Student: A phenylalanine sits in a helix of this site, with more aromatic rings on the strands nearby. The target is the FKBP-type PPIase domain of Synechococcus trigger factor: GDVAVVSFSGVFSDDKSAIEGGSANGLDVELEEGRMISGFVEGVVGMKPGDKKDVDCQFPDDYPEETCRGRKALFSISLDELKGRELP
The starting design is a 71-residue minibinder: GAREVLRRFLRRSRRFRRIYRRSRTFRRAVEAYLENPRRAIPYLMLIPEDDEEYRMFMEFVRAVREYERQQ

Backbone model:
Amino acid sequence: GDVAVVSFSGVFSDDKSAIEGGSANGLDVELEEGRMISGFVEGVVGMKPGDKKDVDCQFPDDYPEETCRGRKALFSISLDELKGRELP
Amino acid sequence: GAREVLRRFLRRSRRFRRIYRRSRTFRRAVEAYLENPRRAIPYLMLIPEDDEEYRMFMEFVRAVREYERQQ
């Protein structure tokens, strides 16, 4: 499957505070056919290298990190690279 | 510590082992969580909440939290 390399940062939508731990640079995102994908990954589908996009997300009520539980977030996503063409 | 919980899941759960072996994102989420729960956030965002991987991760997290509560 294809691999998208993304960078992102997020804020909580209600108070615009930064999400501690909610950023990454150069994160590999595996894109698999026919599988359910998260709202975050849905935002990445269709992006081209160099694209930037803001994506609204919702943390589940049972999220492992307490400070995120049940909160809405806004992620600024950059697609850095598409790679990982794998041999059949 | 919490690494013992990971060893138990790997030993006792075929489903956990299968997911752990085939999903790089899942492995990274688990390893990051054991270091610091906040470090798991970037990887968890890649996993749909109604996916088997997410549910398995939450089972793992519950076990880690229970283990820590008993210490």

Tutor: That is the target's F40, which meets binder helix 4. Every structure and binding effect we discuss is computed, not measured.

Student: Does the binder mutant P37R, I41L, Y54K weaken or strengthen the grip?

Tutor: It is predicted to weaken it greatly. Originally, I41 in helix 4 rests on target G21, Y63 and E65, P37 grazes E65, and Y54 in helix 5 skims the P60–P64 loop. The mutant has no reliable pose, so blame cannot be divided.

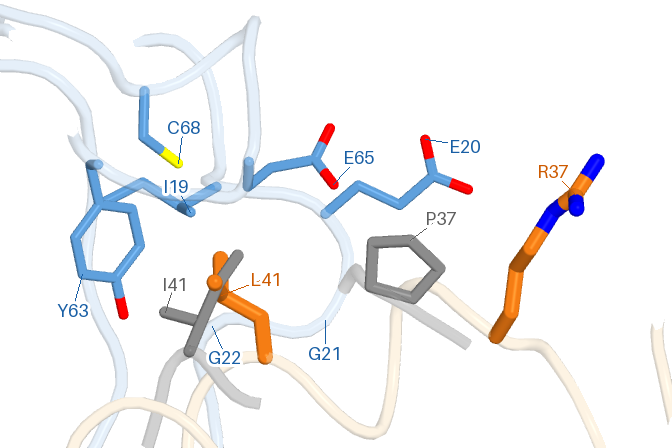
I41L and P37R near target G21, Y63 and E65, with old side chains gray, new ones orange and target residues blue. These views use one predicted model apiece and draw its polar contacts as dashes; the text counts only contacts that most of the models share.

Student: Rate P48W as positive, negative or null for affinity.

Tutor: Negative, the predictions say. P48, in the loop after helix 4, nestles against target M36, I37 and S38. Tryptophan's placement is uncertain, but it may be too bulky here.

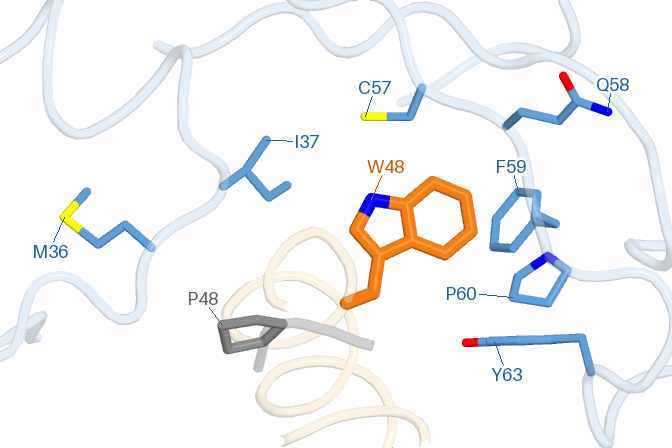
P48W near target M36, I37 and F59.

Student: Does I41E with Y54V weaken binding?

Tutor: Yes, severely in the prediction, and no clear pose emerges. Glutamate puts a negative charge where isoleucine touches target E65, while valine removes the ring beside target P64. Either could hurt.

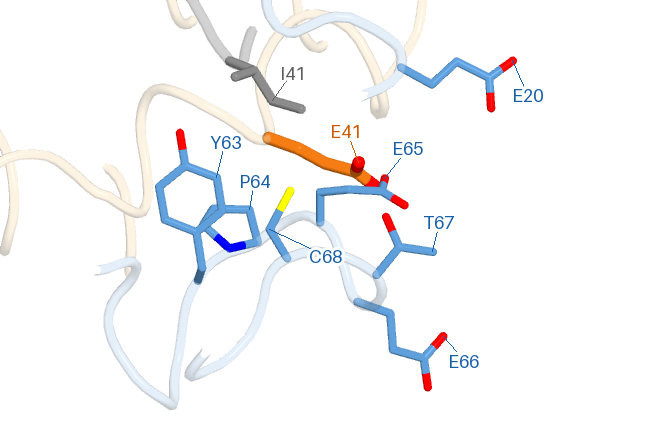
I41E, laid onto the earlier pose, near target Y63 and E65.

Student: Tell me what R38A with L46Q does to affinity.

Tutor: It leaves predicted affinity about unchanged. In helix 4, alanine gives up arginine's salt bridges to target E20 and E65. Glutamine keeps leucine's contacts with target V29, F40 and V41 but loses L27. Both replacements may be harmless, or their effects may cancel.

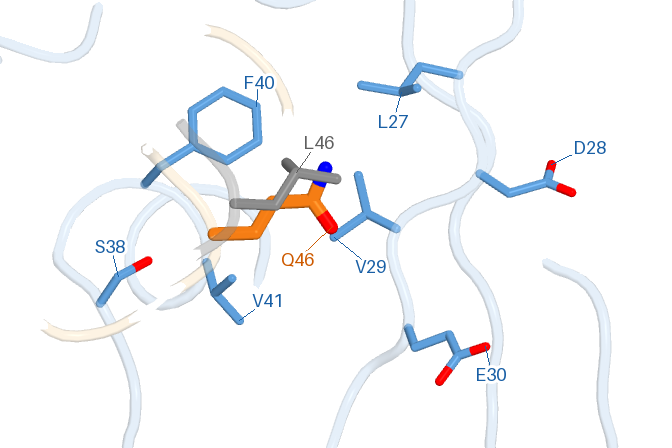
L46Q near target L27, V29, F40 and V41.

Student: Will the target be bound less tightly after I47M with E49V?

Tutor: Yes, less tightly, as modelled. In the binder's loop, I47 brushes target S38 and E49 lies against P60. Without a trustworthy new pose, the contacts offer no explanation.

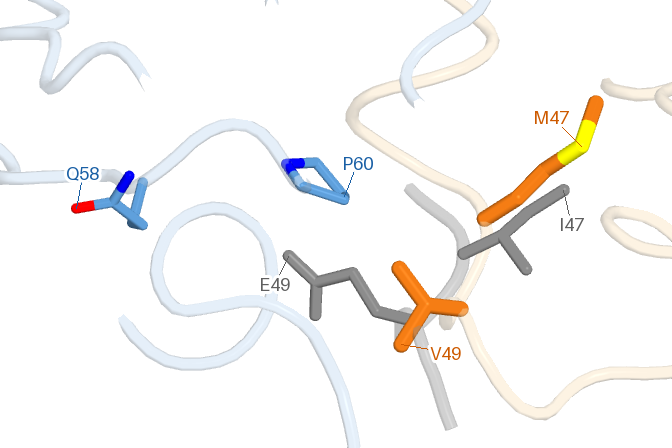
E49V and I47M near target Q58 and P60.

Student: Explain whether P48G gains or loses affinity compared with the running best.

Tutor: It loses predicted affinity, and its pose is uncertain. Glycine removes the ring touching target M36, I37 and S38 and probably loosens the loop. Since tryptophan also fares worse, proline's particular shape seems to matter.

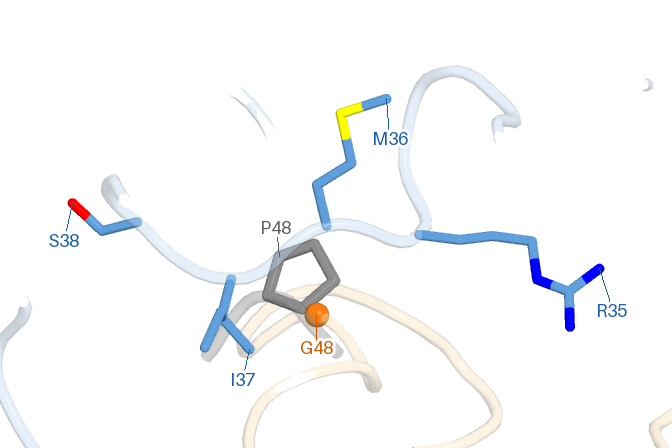
P48G near target M36, I37 and S38.

Student: Does R24P with Y43F weaken or strengthen the grip?

Tutor: The computed grip weakens, with no dependable pose. R24 lightly touches target D28 and E30, and proline could disrupt its helix, helix 3. Y43, which leans on target L27 from helix 4, loses its hydroxyl. The effects cannot be separated.

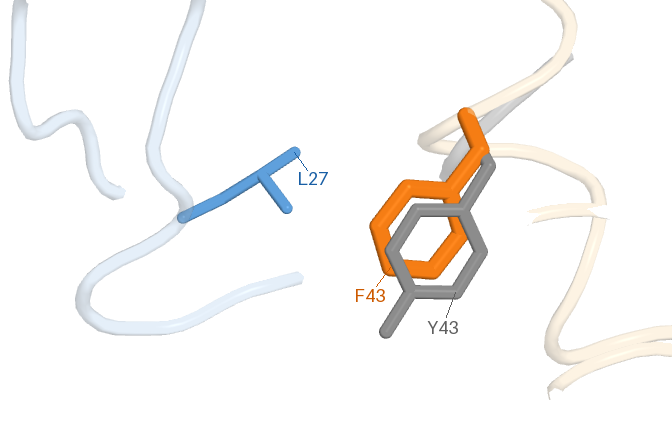
Y43F beside target L27.

Student: How would you rate L44A with M58V?

Tutor: Negative for predicted affinity. L44 in helix 4 covers target Y63 and P64, while M58 in helix 5 meets D62 and P64. The new pose is unclear, but shortening both plausibly leaves that loop poorly covered.

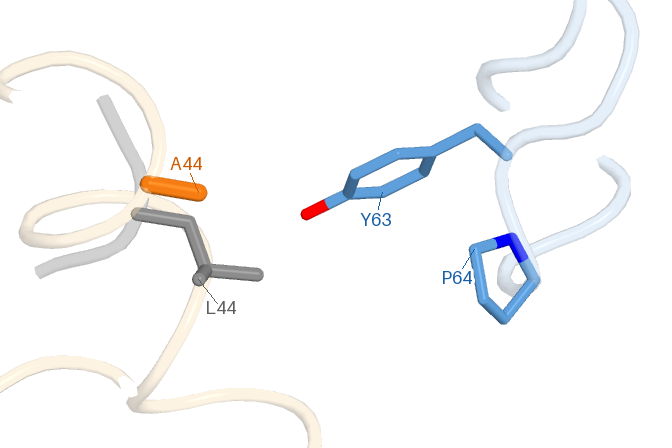
L44A beside target Y63 and P64.

Student: Does R38K with M58V weaken binding?

Tutor: No, it is predicted to strengthen it, and this mutant becomes the running best. Lysine still touches target E20 and E65, forming a salt bridge only with E20. Valine keeps target P64 but leaves D62, and binder Y54 now settles against Y63. Neither replacement earns sole credit, though the result casts suspicion on L44A in the previous mutant.

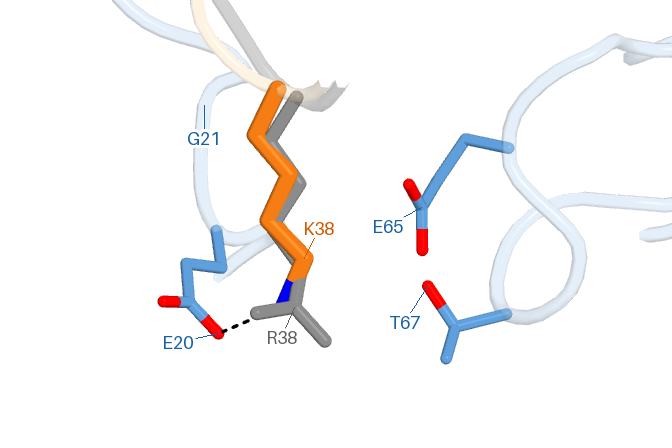
R38K near target E20 and E65.

Student: What does M45W with Y54R do to affinity?

Tutor: It lowers it sharply in the prediction, leaving no convincing pose. M45 in helix 4 fits among target F8, F40 and F75, where tryptophan may be too large. Arginine also removes the tyrosine that lies along target P60, D62 and Y63 and hydrogen-bonds to D62.

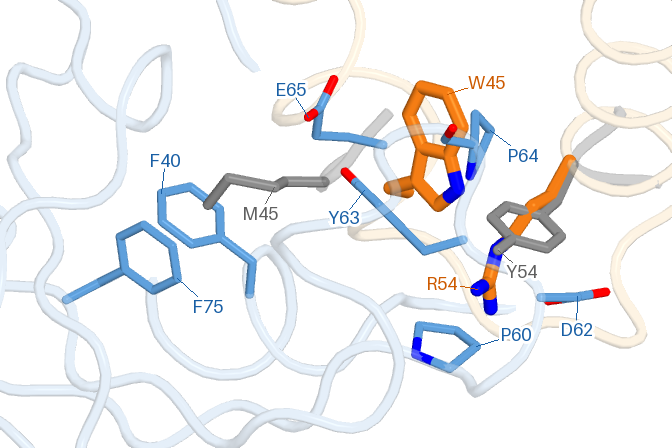
M45W and Y54R, laid onto the earlier pose, near target F40, F75, D62 and Y63.

Student: Will the target be held less tightly after K38Y with D50V?

Tutor: Yes, far less tightly, by prediction. Tyrosine still touches target E20 and E65, and valine, in the binder's loop, still touches M36. The salt bridge to E20 disappears, but the earlier R38A mutant loses it without net harm, so that alone is an incomplete explanation.

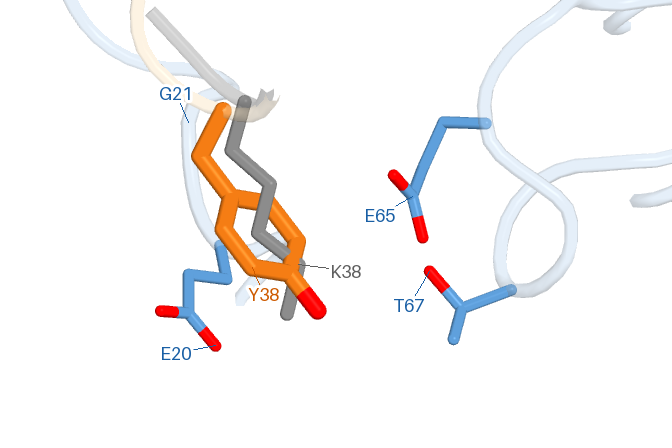
K38Y near target E20 and E65.

Student: Does P48G gain or lose affinity on the present running best?

Tutor: It loses a great deal of predicted affinity, again without a reliable pose. The R38K and M58V background apparently cannot compensate for removing proline from beside target M36, I37 and S38.

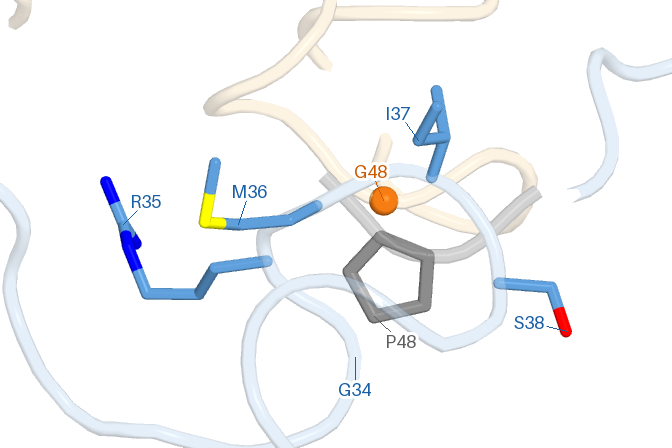
P48G beside the target's G34–S38 loop.

Student: Does M45L weaken or strengthen the grip?

Tutor: It strengthens the modelled grip and is carried forward. Leucine keeps the contacts with target F8, F40 and F75 and the backbone hydrogen bond to S38, and it also reaches F59. Its branched, nonpolar side chain probably fills this aromatic pocket better than methionine.

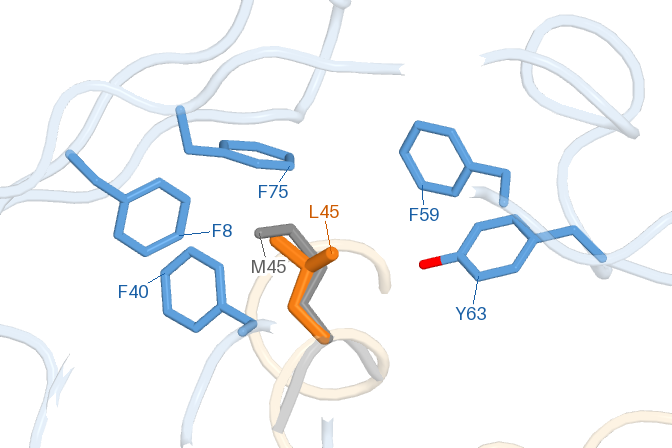
M45L among target F8, F40, F59 and F75.

Student: Rate L46F for affinity.

Tutor: Strongly negative, as computed. Phenylalanine touches the same target residues as leucine: L27, V29, F40 and V41. However, binder K38 loses its salt bridge to target E20, and binder P48 leaves target I37 and S38. The larger ring may shift the whole binder.

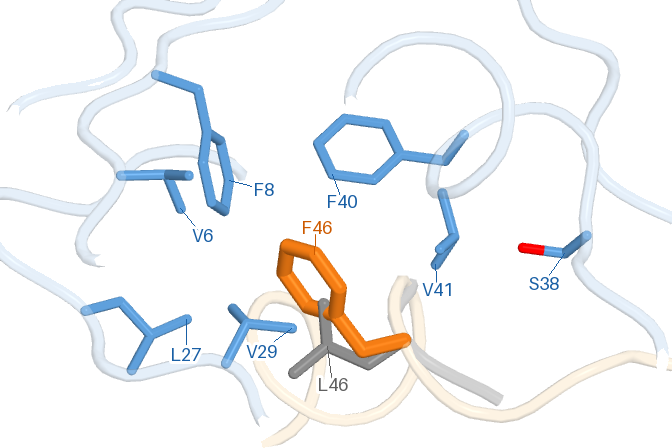
L46F near target L27, V29, F40 and V41.

Student: Does N36H with L46Q weaken binding?

Tutor: No, predicted binding strengthens, making this the running best. Binder loop position 36 has no lasting target contact either way. Glutamine keeps target V29 and V41 but leaves L27 and F40, so the contacts do not explain the gain. Both L46Q mutants carry another replacement, so I infer only that a polar side chain is tolerated here.

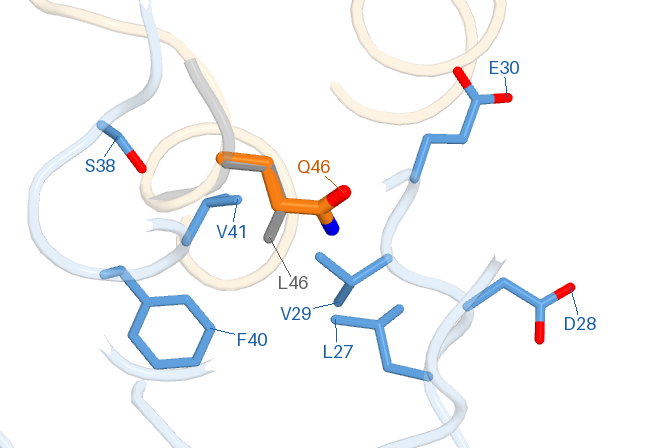
L46Q beside target V29 and V41.

Student: Tell me what K38A, P48G and D51S together do to affinity.

Tutor: They lower predicted affinity. Alanine touches target E20 but loses the salt bridge and the E65 contact. Glycine trades proline's packing for a backbone hydrogen bond with target M36. Loop position 51 stays clear of the target, and binder P42 gains contact with target G21. Given its earlier results, P48G is a likely contributor.

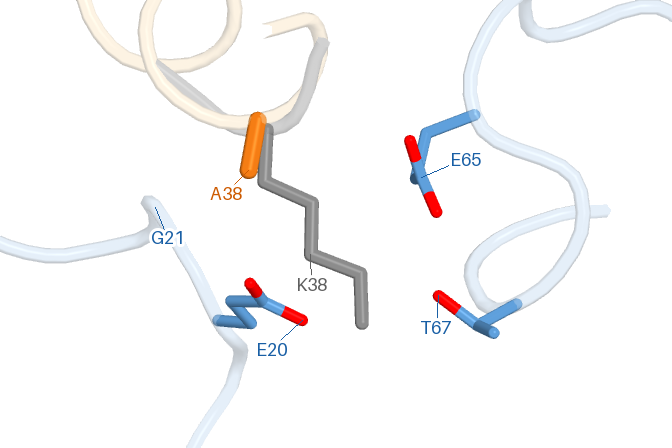
K38A near target E20 and E65.

Student: Will the target be bound less tightly after I47M, D50W and E52P?

Tutor: No, more tightly in the prediction, so all three are kept. Methionine brushes target S38 as isoleucine does, and position 52, at the start of helix 5, has no steady target contact before or after. Tryptophan replaces aspartate against target M36, plausibly a better partner for that nonpolar side chain, while proline might steady the helix's first turn. None is tested alone.

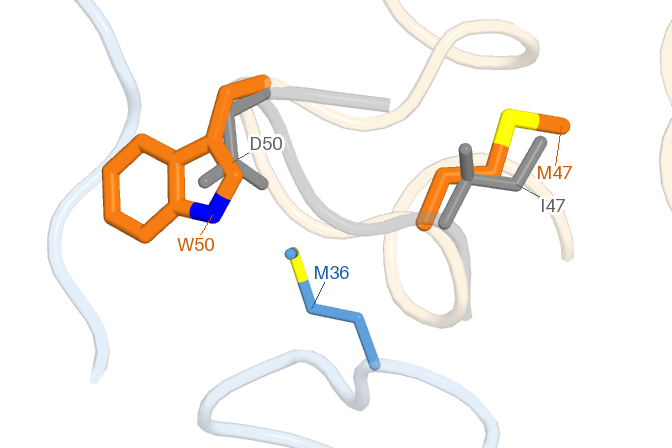
D50W and I47M, with target M36.

Student: Which design is best overall?

Tutor: That one, carrying N36H, R38K, M45L, L46Q, I47M, D50W, E52P and M58V. It has a confidently modelled interface and is predicted to bind far better than the start: GAREVLRRFLRRSRRFRRIYRRSRTFRRAVEAYLEHPKRAIPYLLQMPEWDPEYRMFVEFVRAVREYERQQ

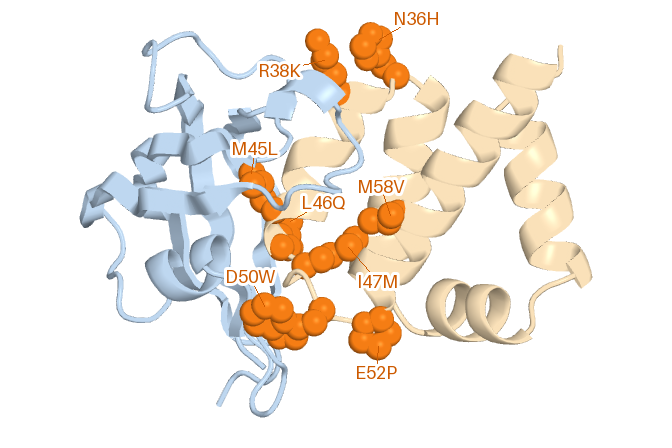
The final complex, with the target pale blue, the binder pale orange and side chains that differ from the start as orange spheres.

Student: So what does this target want from a binder?

Tutor: The predictions favor leucine at binder position 45, in the pocket of target F8, F40, F59 and F75, and proline at 48, against target M36, I37 and S38. These have the clearest support, from single replacements.

With less certainty, they favor keeping binder I41 beside target G21 and E65, and covering the target's Y63–P64 stretch with binder L44, Y54 and V58. Binder K38 suits target E20, Q46 is accommodated beside target V29 and V41, and W50 lies against target M36.

They disfavor glycine or tryptophan at binder position 48 and phenylalanine at 46. Tryptophan at 45, tyrosine at 38, glutamate at 41 and losing Y54 also deserve caution, although each appears only alongside other replacements.